# Side-chain replacements in a minibinder against a DUF1643 protein

The target was a DUF1643 domain-containing protein from Methylobacterium.

Target sequence: MARAPKPLPPLADGERIATRRMAVAMRSAEFSVCGLYRERLDRWWSDRPRALICGCNPSQAGAEKNDPTIHAVAALTAHLPVGGFTMANWSPRISTDPDAFHRWRLEMLHADETAYAAIRDANLERLRALSAEAAVRIVAWGNLVPNERETTLVLRALSLDGLHPLYAFELTGAGTPKHPLARGKARIVPGTPLTLWRPATEDLSGRAA

Starting binder sequence: MDFDDPSQDRIELIIVARPDGSARLRIRYYEADGSFVVFESDDRSPLGGKIYSEDTSDDEILDYFFR

In silico complex, binder last:
Amino acid sequence: MARAPKPLPPLADGERIATRRMAVAMRSAEFSVCGLYRERLDRWWSDRPRALICGCNPSQAGAEKNDPTIHAVAALTAHLPVGGFTMANWSPRISTDPDAFHRWRLEMLHADETAYAAIRDANLERLRALSAEAAVRIVAWGNLVPNERETTLVLRALSLDGLHPLYAFELTGAGTPKHPLARGKARIVPGTPLTLWRPATEDLSGRAA
Amino acid sequence: MDFDDPSQDRIELIIVARPDGSARLRIRYYEADGSFVVFESDDRSPLGGKIYSEDTSDDEILDYFFR
Repeated sequence: MARAPKPLPPLADGERIATRRMAVAMRSAEFSVCGLYRERLDRWWSDRPRALICGCNPSQAGAEKNDPTIHAVAALTAHLPVGGFTMANWSPRISTDPDAFHRWRLEMLHADETAYAAIRDANLERLRALSAEAAVRIVAWGNLVPNERETTLVLRALSLDGLHPLYAFELTGAGTPKHPLARGKARIVPGTPLTLWRPATEDLSGRAA
Repeated sequence: MDFDDPSQDRIELIIVARPDGSARLRIRYYEADGSFVVFESDDRSPLGGKIYSEDTSDDEILDYFFR
């Protein structure tokens, strides 16, 4: 049996509770025909444009089932002026083990580089399409992404070639975008304002004459 | 969309605001089966010391906190 939520402590003198409630009316996920790739996952609570969240690679959450990452992303986006979030990834390859993900990538590159490139390029095109509709673009892959050249391609796709800035929920000490489930002292506190990670190039350069 | 609809996931954002302008945030994510996950912040001062009255609505407090 599910446990009832713990009641809030009694209010001290002058304290005020304010509450906002949202129904997640739309839950969906799209998978490849073979079932090995999750192409996107959506949780929406209004008609406002959605946050786009880019992790490293998907785990097991689907249309009807959440996992701890989806719960964390919901909590970290609930205060933003968005209608929900779309979860996408650096790679669409489903794995719950970072070592297994990295091994799959190296084995696939070795065994069939053309098939790997097709998966990567389809994902890059998907990221561009999702970014074009997003209210904000948030990167949350921690230290897990394996390759600098491919990461450059992902950053170009997410930013629409520098048109849009890229944000993080928070940065690690090394300056990388934290994973939503960062633990201990690295934990991201709900309500934390987004951190600008990569400014838009048009905002920085002005207009090239 | 109805927060009370048991067939949907639901999110509840709760602020405990204080007269000195500090606040504590709690977010509850409810699964359709009634189970839930809670996320909490430490105390924060995002209100900037603004004093609110009994006439200030919940939405006004939340909008001020998250403007």

All structures and binding outcomes described here were predicted, not measured.

## Loop and sheet contacts

The first mutant carried Y52F. Binder Y52, in a loop, hydrogen-bonded to the backbone of target G14 and lay against target R16. The model indicated that Y52F left the interface about as strong, so the starting design remained the parent, the best design so far. F52 made no lasting contact, suggesting that the tyrosine's interactions were dispensable.

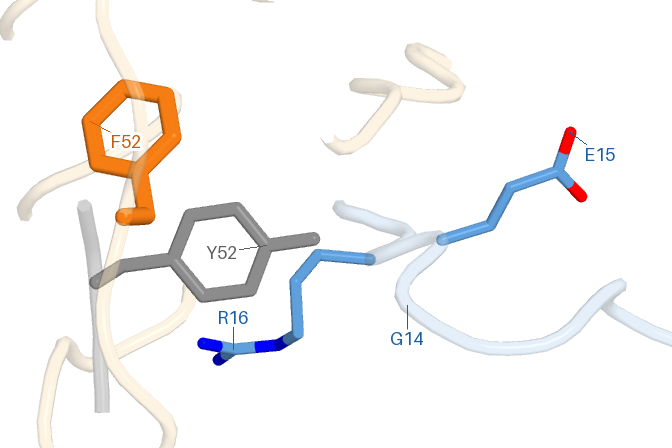
Y52F near target G14, E15 and R16, with the old side chain gray, the new one orange and target residues blue. Each close-up shows one of several predicted models, with close polar atoms joined by dashes; the text goes by what most predictions agree on, which may be fewer bonds.

In Q8M/I11T/S57D, two replacements fell on loop residues that only grazed the target. The other removed first-strand I11, which paired with the backbone of target M22 and packed against target M22, V24 and W45. Grafting the set onto the parent greatly loosened its predicted grip, and it was dropped. No reliable bound arrangement emerged. A small, polar threonine may suit that hydrophobic patch poorly, although I11T was not tested alone.

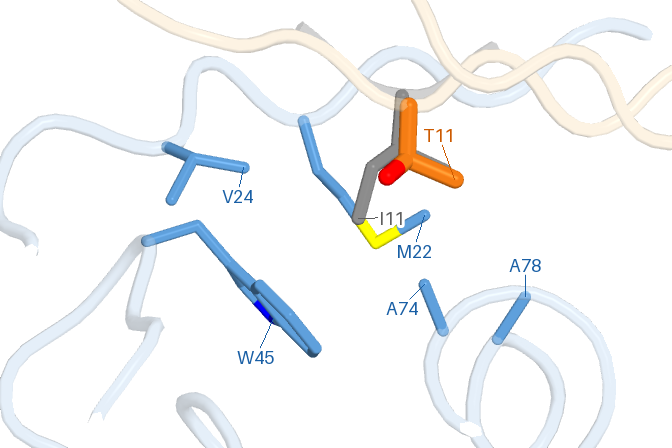
I11T with target M22, V24, W45, A74 and A78.

F39D replaced a third-strand ring that rested on target helix residues H71, A72 and A75. Modelling suggested little effect on recognition, and the parent was kept. D39 formed a salt bridge with target R187 and touched target P190, which may have offset the lost packing.

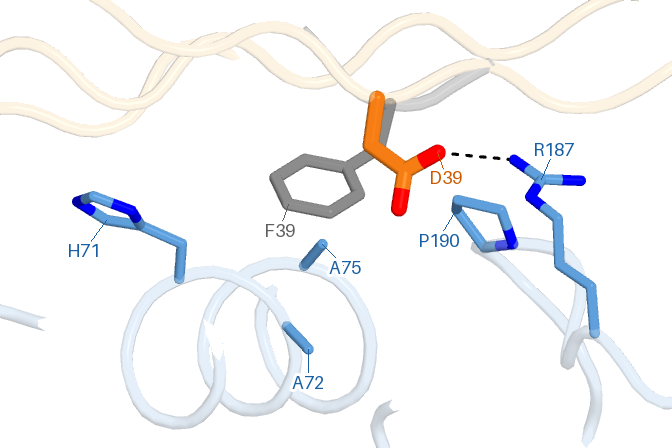
F39D with target H71, A72, A75, R187 and P190.

I27K/D59A altered second-strand I27, which contacted target A75, and helical D59, which formed a salt bridge with target R20. The predicted interface weakened, and the pair was rejected. K27 hydrogen-bonded to target H79 and the A75 backbone, while A59 had no steady contact. Partial burial of the lysine's charge, loss of the salt bridge, or both could account for this.

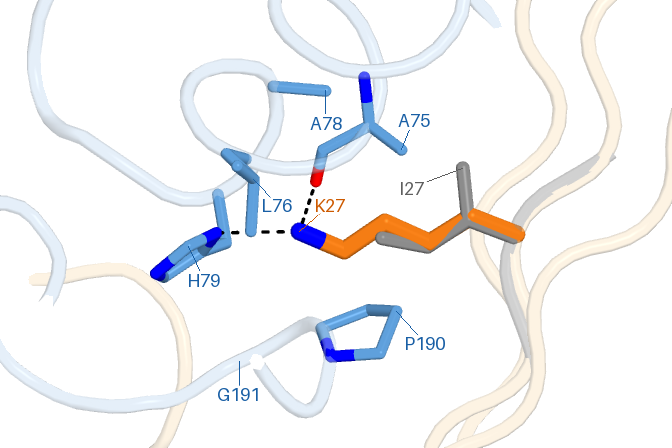
I27K with target A75, L76, A78, H79, P190 and G191.

## The paired strand and its neighbours

In I15W/Y29W/I61L, the original I15 paired with the backbone of target A18, second-strand Y29 hydrogen-bonded to target N66 and touched H71 and A74, and helical I61 lay against target R16 and A18. Together the replacements sharply loosened the modelled grip and were discarded. W15 packed against target A18 and R20, W29 lacked the N66 bond, and L61 instead met target P81. Other binder helix residues also found new partners, suggesting that the helix had shifted, perhaps to accommodate added bulk.

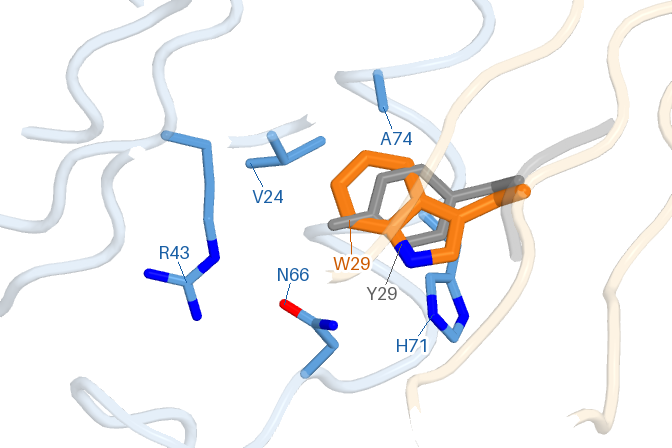
Y29W with target V24, R43, N66, H71 and A74.

F3D/E12Y/A17W changed loop residue F3, which touched target R21, and two first-strand residues: E12, salt-bridged to the same arginine, and A17, backbone-paired with target R16. Predicted recognition was essentially unaffected, and the parent stayed. D3 lost contact, but Y12 lay against target R21 and W17 added packing on target R16, possibly compensating for the missing ring contact and salt bridge.

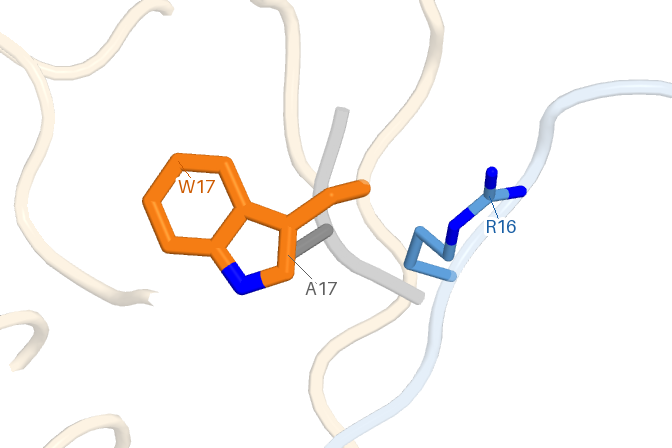
A17W with target R16.

I15L exchanged one isomer for another where the binder's first strand paired with target A18. The model indicated a stronger interface, and this mutant became the parent. L15 kept the same backbone bond. Elsewhere, binder I27 gained contact with target P190 and binder R26 left target L8. These contacts did not clearly explain the gain, though leucine's shape may have seated the sheet better.

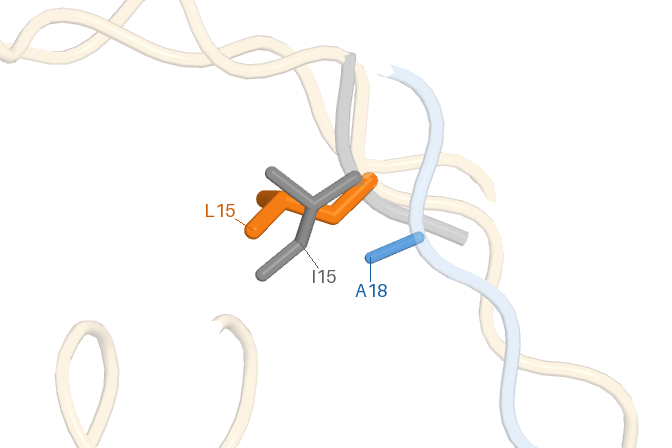
I15L with target A18.

R28T/I61K replaced second-strand R28, which touched target P5 and bonded to the K6 backbone, and I61, which packed against target R16 and A18. Adding the pair improved the parent's predicted grip, and both were carried forward. T28 retained the P5 contact, whereas K61 had no steady partner, and binder S53 and T56 lost their backbone bonds to target R16. New packing of binder I14 and V16 against target I17 may have outweighed these losses, but neither replacement could be credited alone.

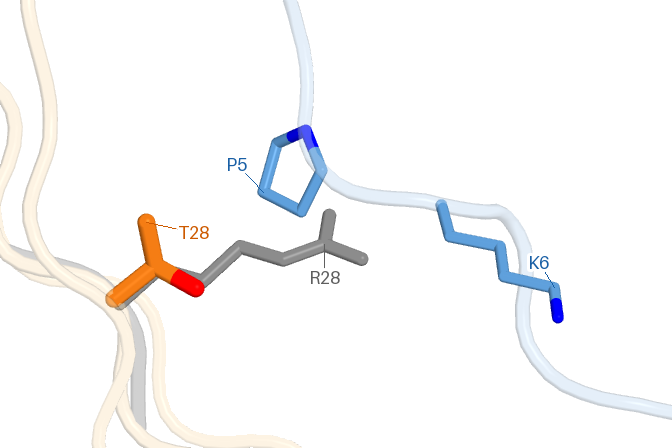
R28T with target P5 and K6.

## The third strand and the contacts around target R16

F39L/Y52F changed the binder ring on target H71, A72 and A75, along with a tyrosine that now only brushed target R16. Modelling suggested that the pair hindered recognition, and it was set aside. L39 reached only A75, F52 made no lasting contact, and binder D42 lost its salt bridge to target R187. Because Y52F had been neutral in an earlier parent, F39L was the likelier cause: leucine gave up helix coverage without the salt bridge that aspartate had supplied.

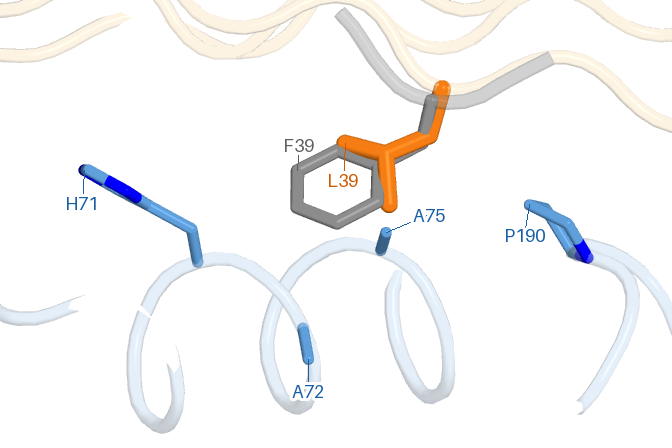
F39L with target H71, A72, A75 and P190.

D9E/L15N/F39W involved loop residue D9, which bonded to target V24, R27 and N66, together with L15 opposite target A18 and F39 on the target helix. The computed interface was weaker, so the parent was retained. All three new residues kept their predecessors' contacts, leaving the cause unclear, although binder I51 and D58 lost packing against target residues R16 to A18. Asparagine, polar and a poor strand former, may have supported the paired strand less well.

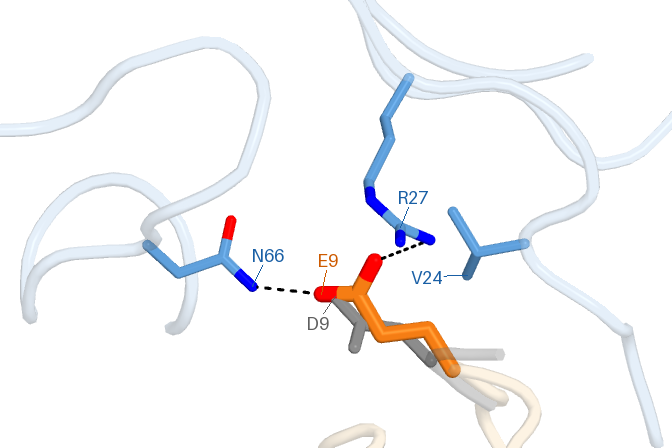
D9E with target V24, R27 and N66.

D43L/Y52F/K61I changed three largely unengaged binder residues: third-strand D43 and helical K61 had no steady contact, and Y52 skimmed target R16. Grafting these onto the parent improved its predicted grip, and the mutant became the new parent. L43 packed against target G191, nearby binder S41 engaged target V189 and P190, and I61 again covered target R16 and A18. F52 stayed peripheral. Exchanging charges for nonpolar packing plausibly helped, though the individual contributions were not separated.

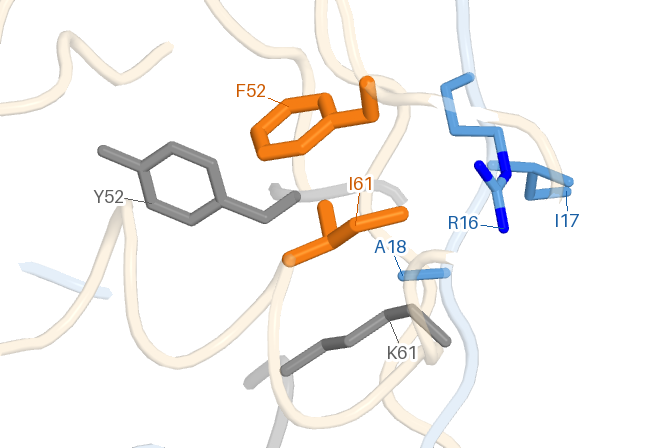
K61I and Y52F with target R16, I17 and A18.

In P19T/F39L/F52N, loop residue P19 had rested on target G14, F39 on the target helix, and F52 at the fringe of target R16. Predicted recognition suffered, and the set was not kept. T19 scarcely reached G14, N52 remained marginal, and L39 touched target A75 and P190 but not H71 or A72. This was again consistent with a cost from leucine at position 39, without isolating it.

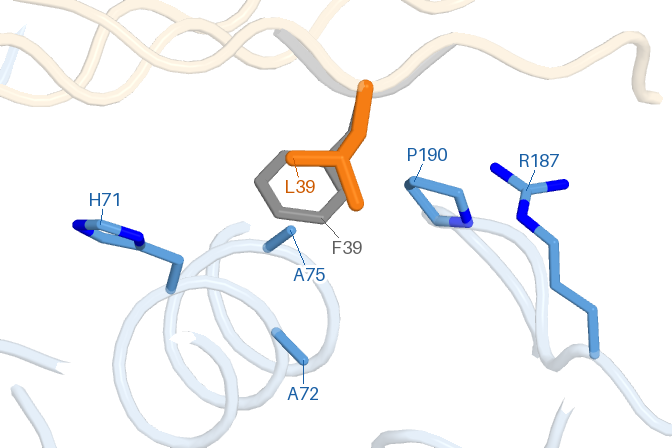
F39L with target H71, A72, A75, R187 and P190.

F52S/I61E removed the peripheral loop ring and the isoleucine lying on target R16 and A18. The model indicated a weaker interface, and the parent stood. E61 formed a salt bridge with R16 and still touched A18, but binder S53 and T56 lost their bonds to that arginine. Glutamate may have drawn R16 away from the loop, although the same bonds had been lost in the favourable R28T/I61K mutant, and F52S could also have contributed.

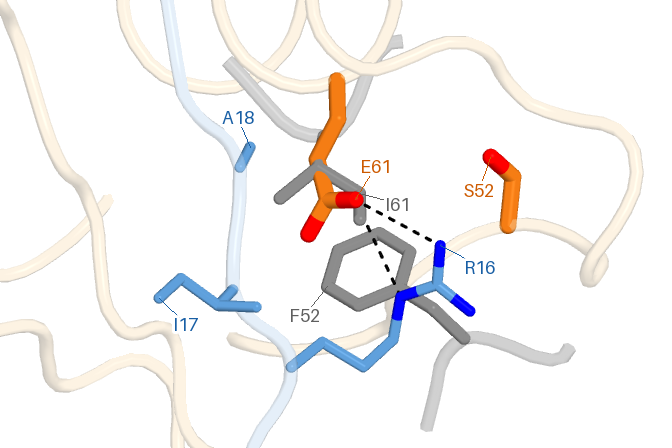
I61E and F52S with target R16, I17 and A18.

## The rim of the interface

D9P/P19L altered the loops flanking the first strand. Binder D9 had a backbone bond to target V24, a salt bridge to R27 and a hydrogen bond to N66, while binder P19 touched target G14. The parent's predicted grip was about unchanged, and the pair was not adopted. The new proline kept the backbone bond and packing on V24 and R27, and L19 still met G14. The aspartate's polar side-chain contacts therefore appeared expendable.

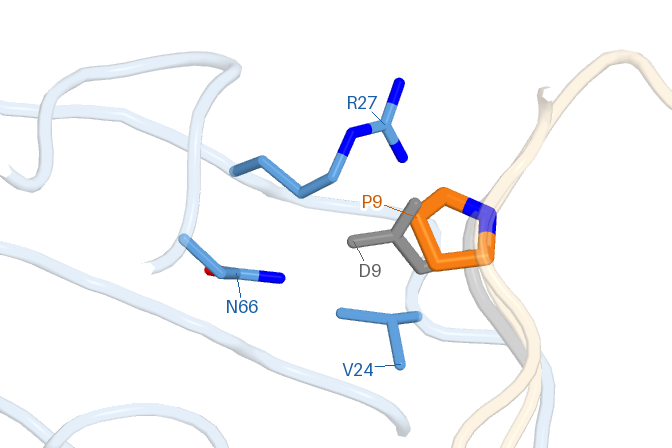
D9P with target V24, R27 and N66.

R24H/E54D changed second-strand R24, which lay against target P9, and loop residue E54, which grazed target R16. Modelling suggested no appreciable effect on recognition, and the parent was kept. H24 and D54 made only glancing contact with target L8 and R16, respectively, as might be expected of tolerant rim positions.

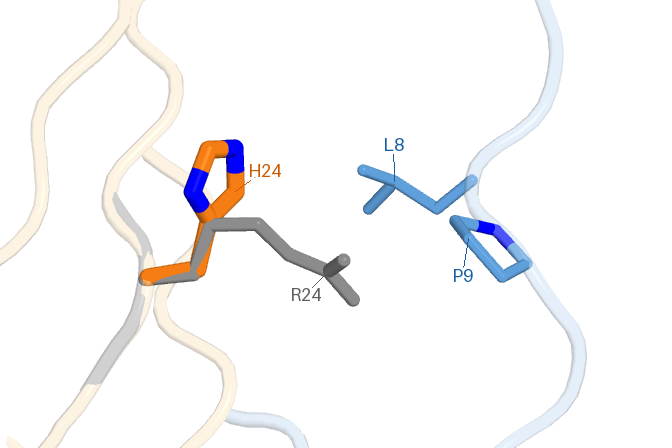
R24H with target L8 and P9.

## The whole interface

The best design carried I15L/R28T/D43L/Y52F, with position 61 returned to isoleucine. Its interface was modelled with confidence, and it was predicted to bind far better than the starting design.

Final binder sequence: MDFDDPSQDRIELILVARPDGSARLRITYYEADGSFVVFESDLRSPLGGKIFSEDTSDDEILDYFFR

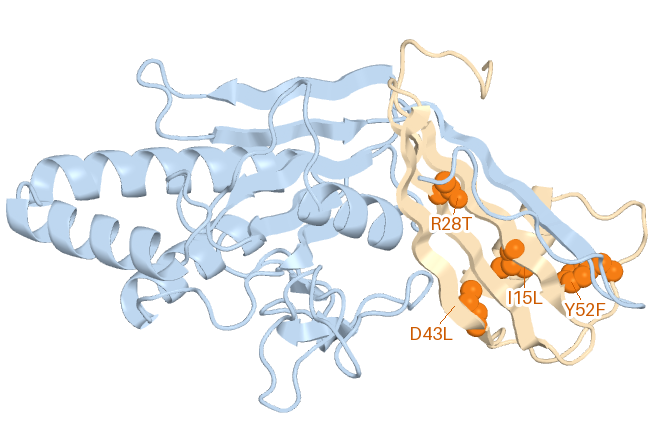
The final complex, with the target pale blue, the binder pale orange and side chains that differ from the start as orange spheres.

The predictions favored a binder whose residues 9 to 17 paired backbone to backbone with the target segment from R16 to V24, with hydrophobic I11 against target M22, V24 and W45, and leucine at position 15. Binder I27, Y29 and F39 covered the target helix, although aspartate was tolerated at 39. Nonpolar L43 near target G191 and I61 over target R16 and A18 were favored as part of one set, and threonine at 28 as part of another. Binder positions 3, 9, 12, 17, 24 and 54 accepted other side chains, and position 52 accepted either tyrosine or phenylalanine.

The predictions disfavored mutants with threonine at 11, tryptophan or asparagine at 15, lysine at 27 with alanine at 59, tryptophan at 29, leucine at 39, or leucine or glutamate at 61. Each was seen only alongside other replacements, so these remain cautions and not isolated effects.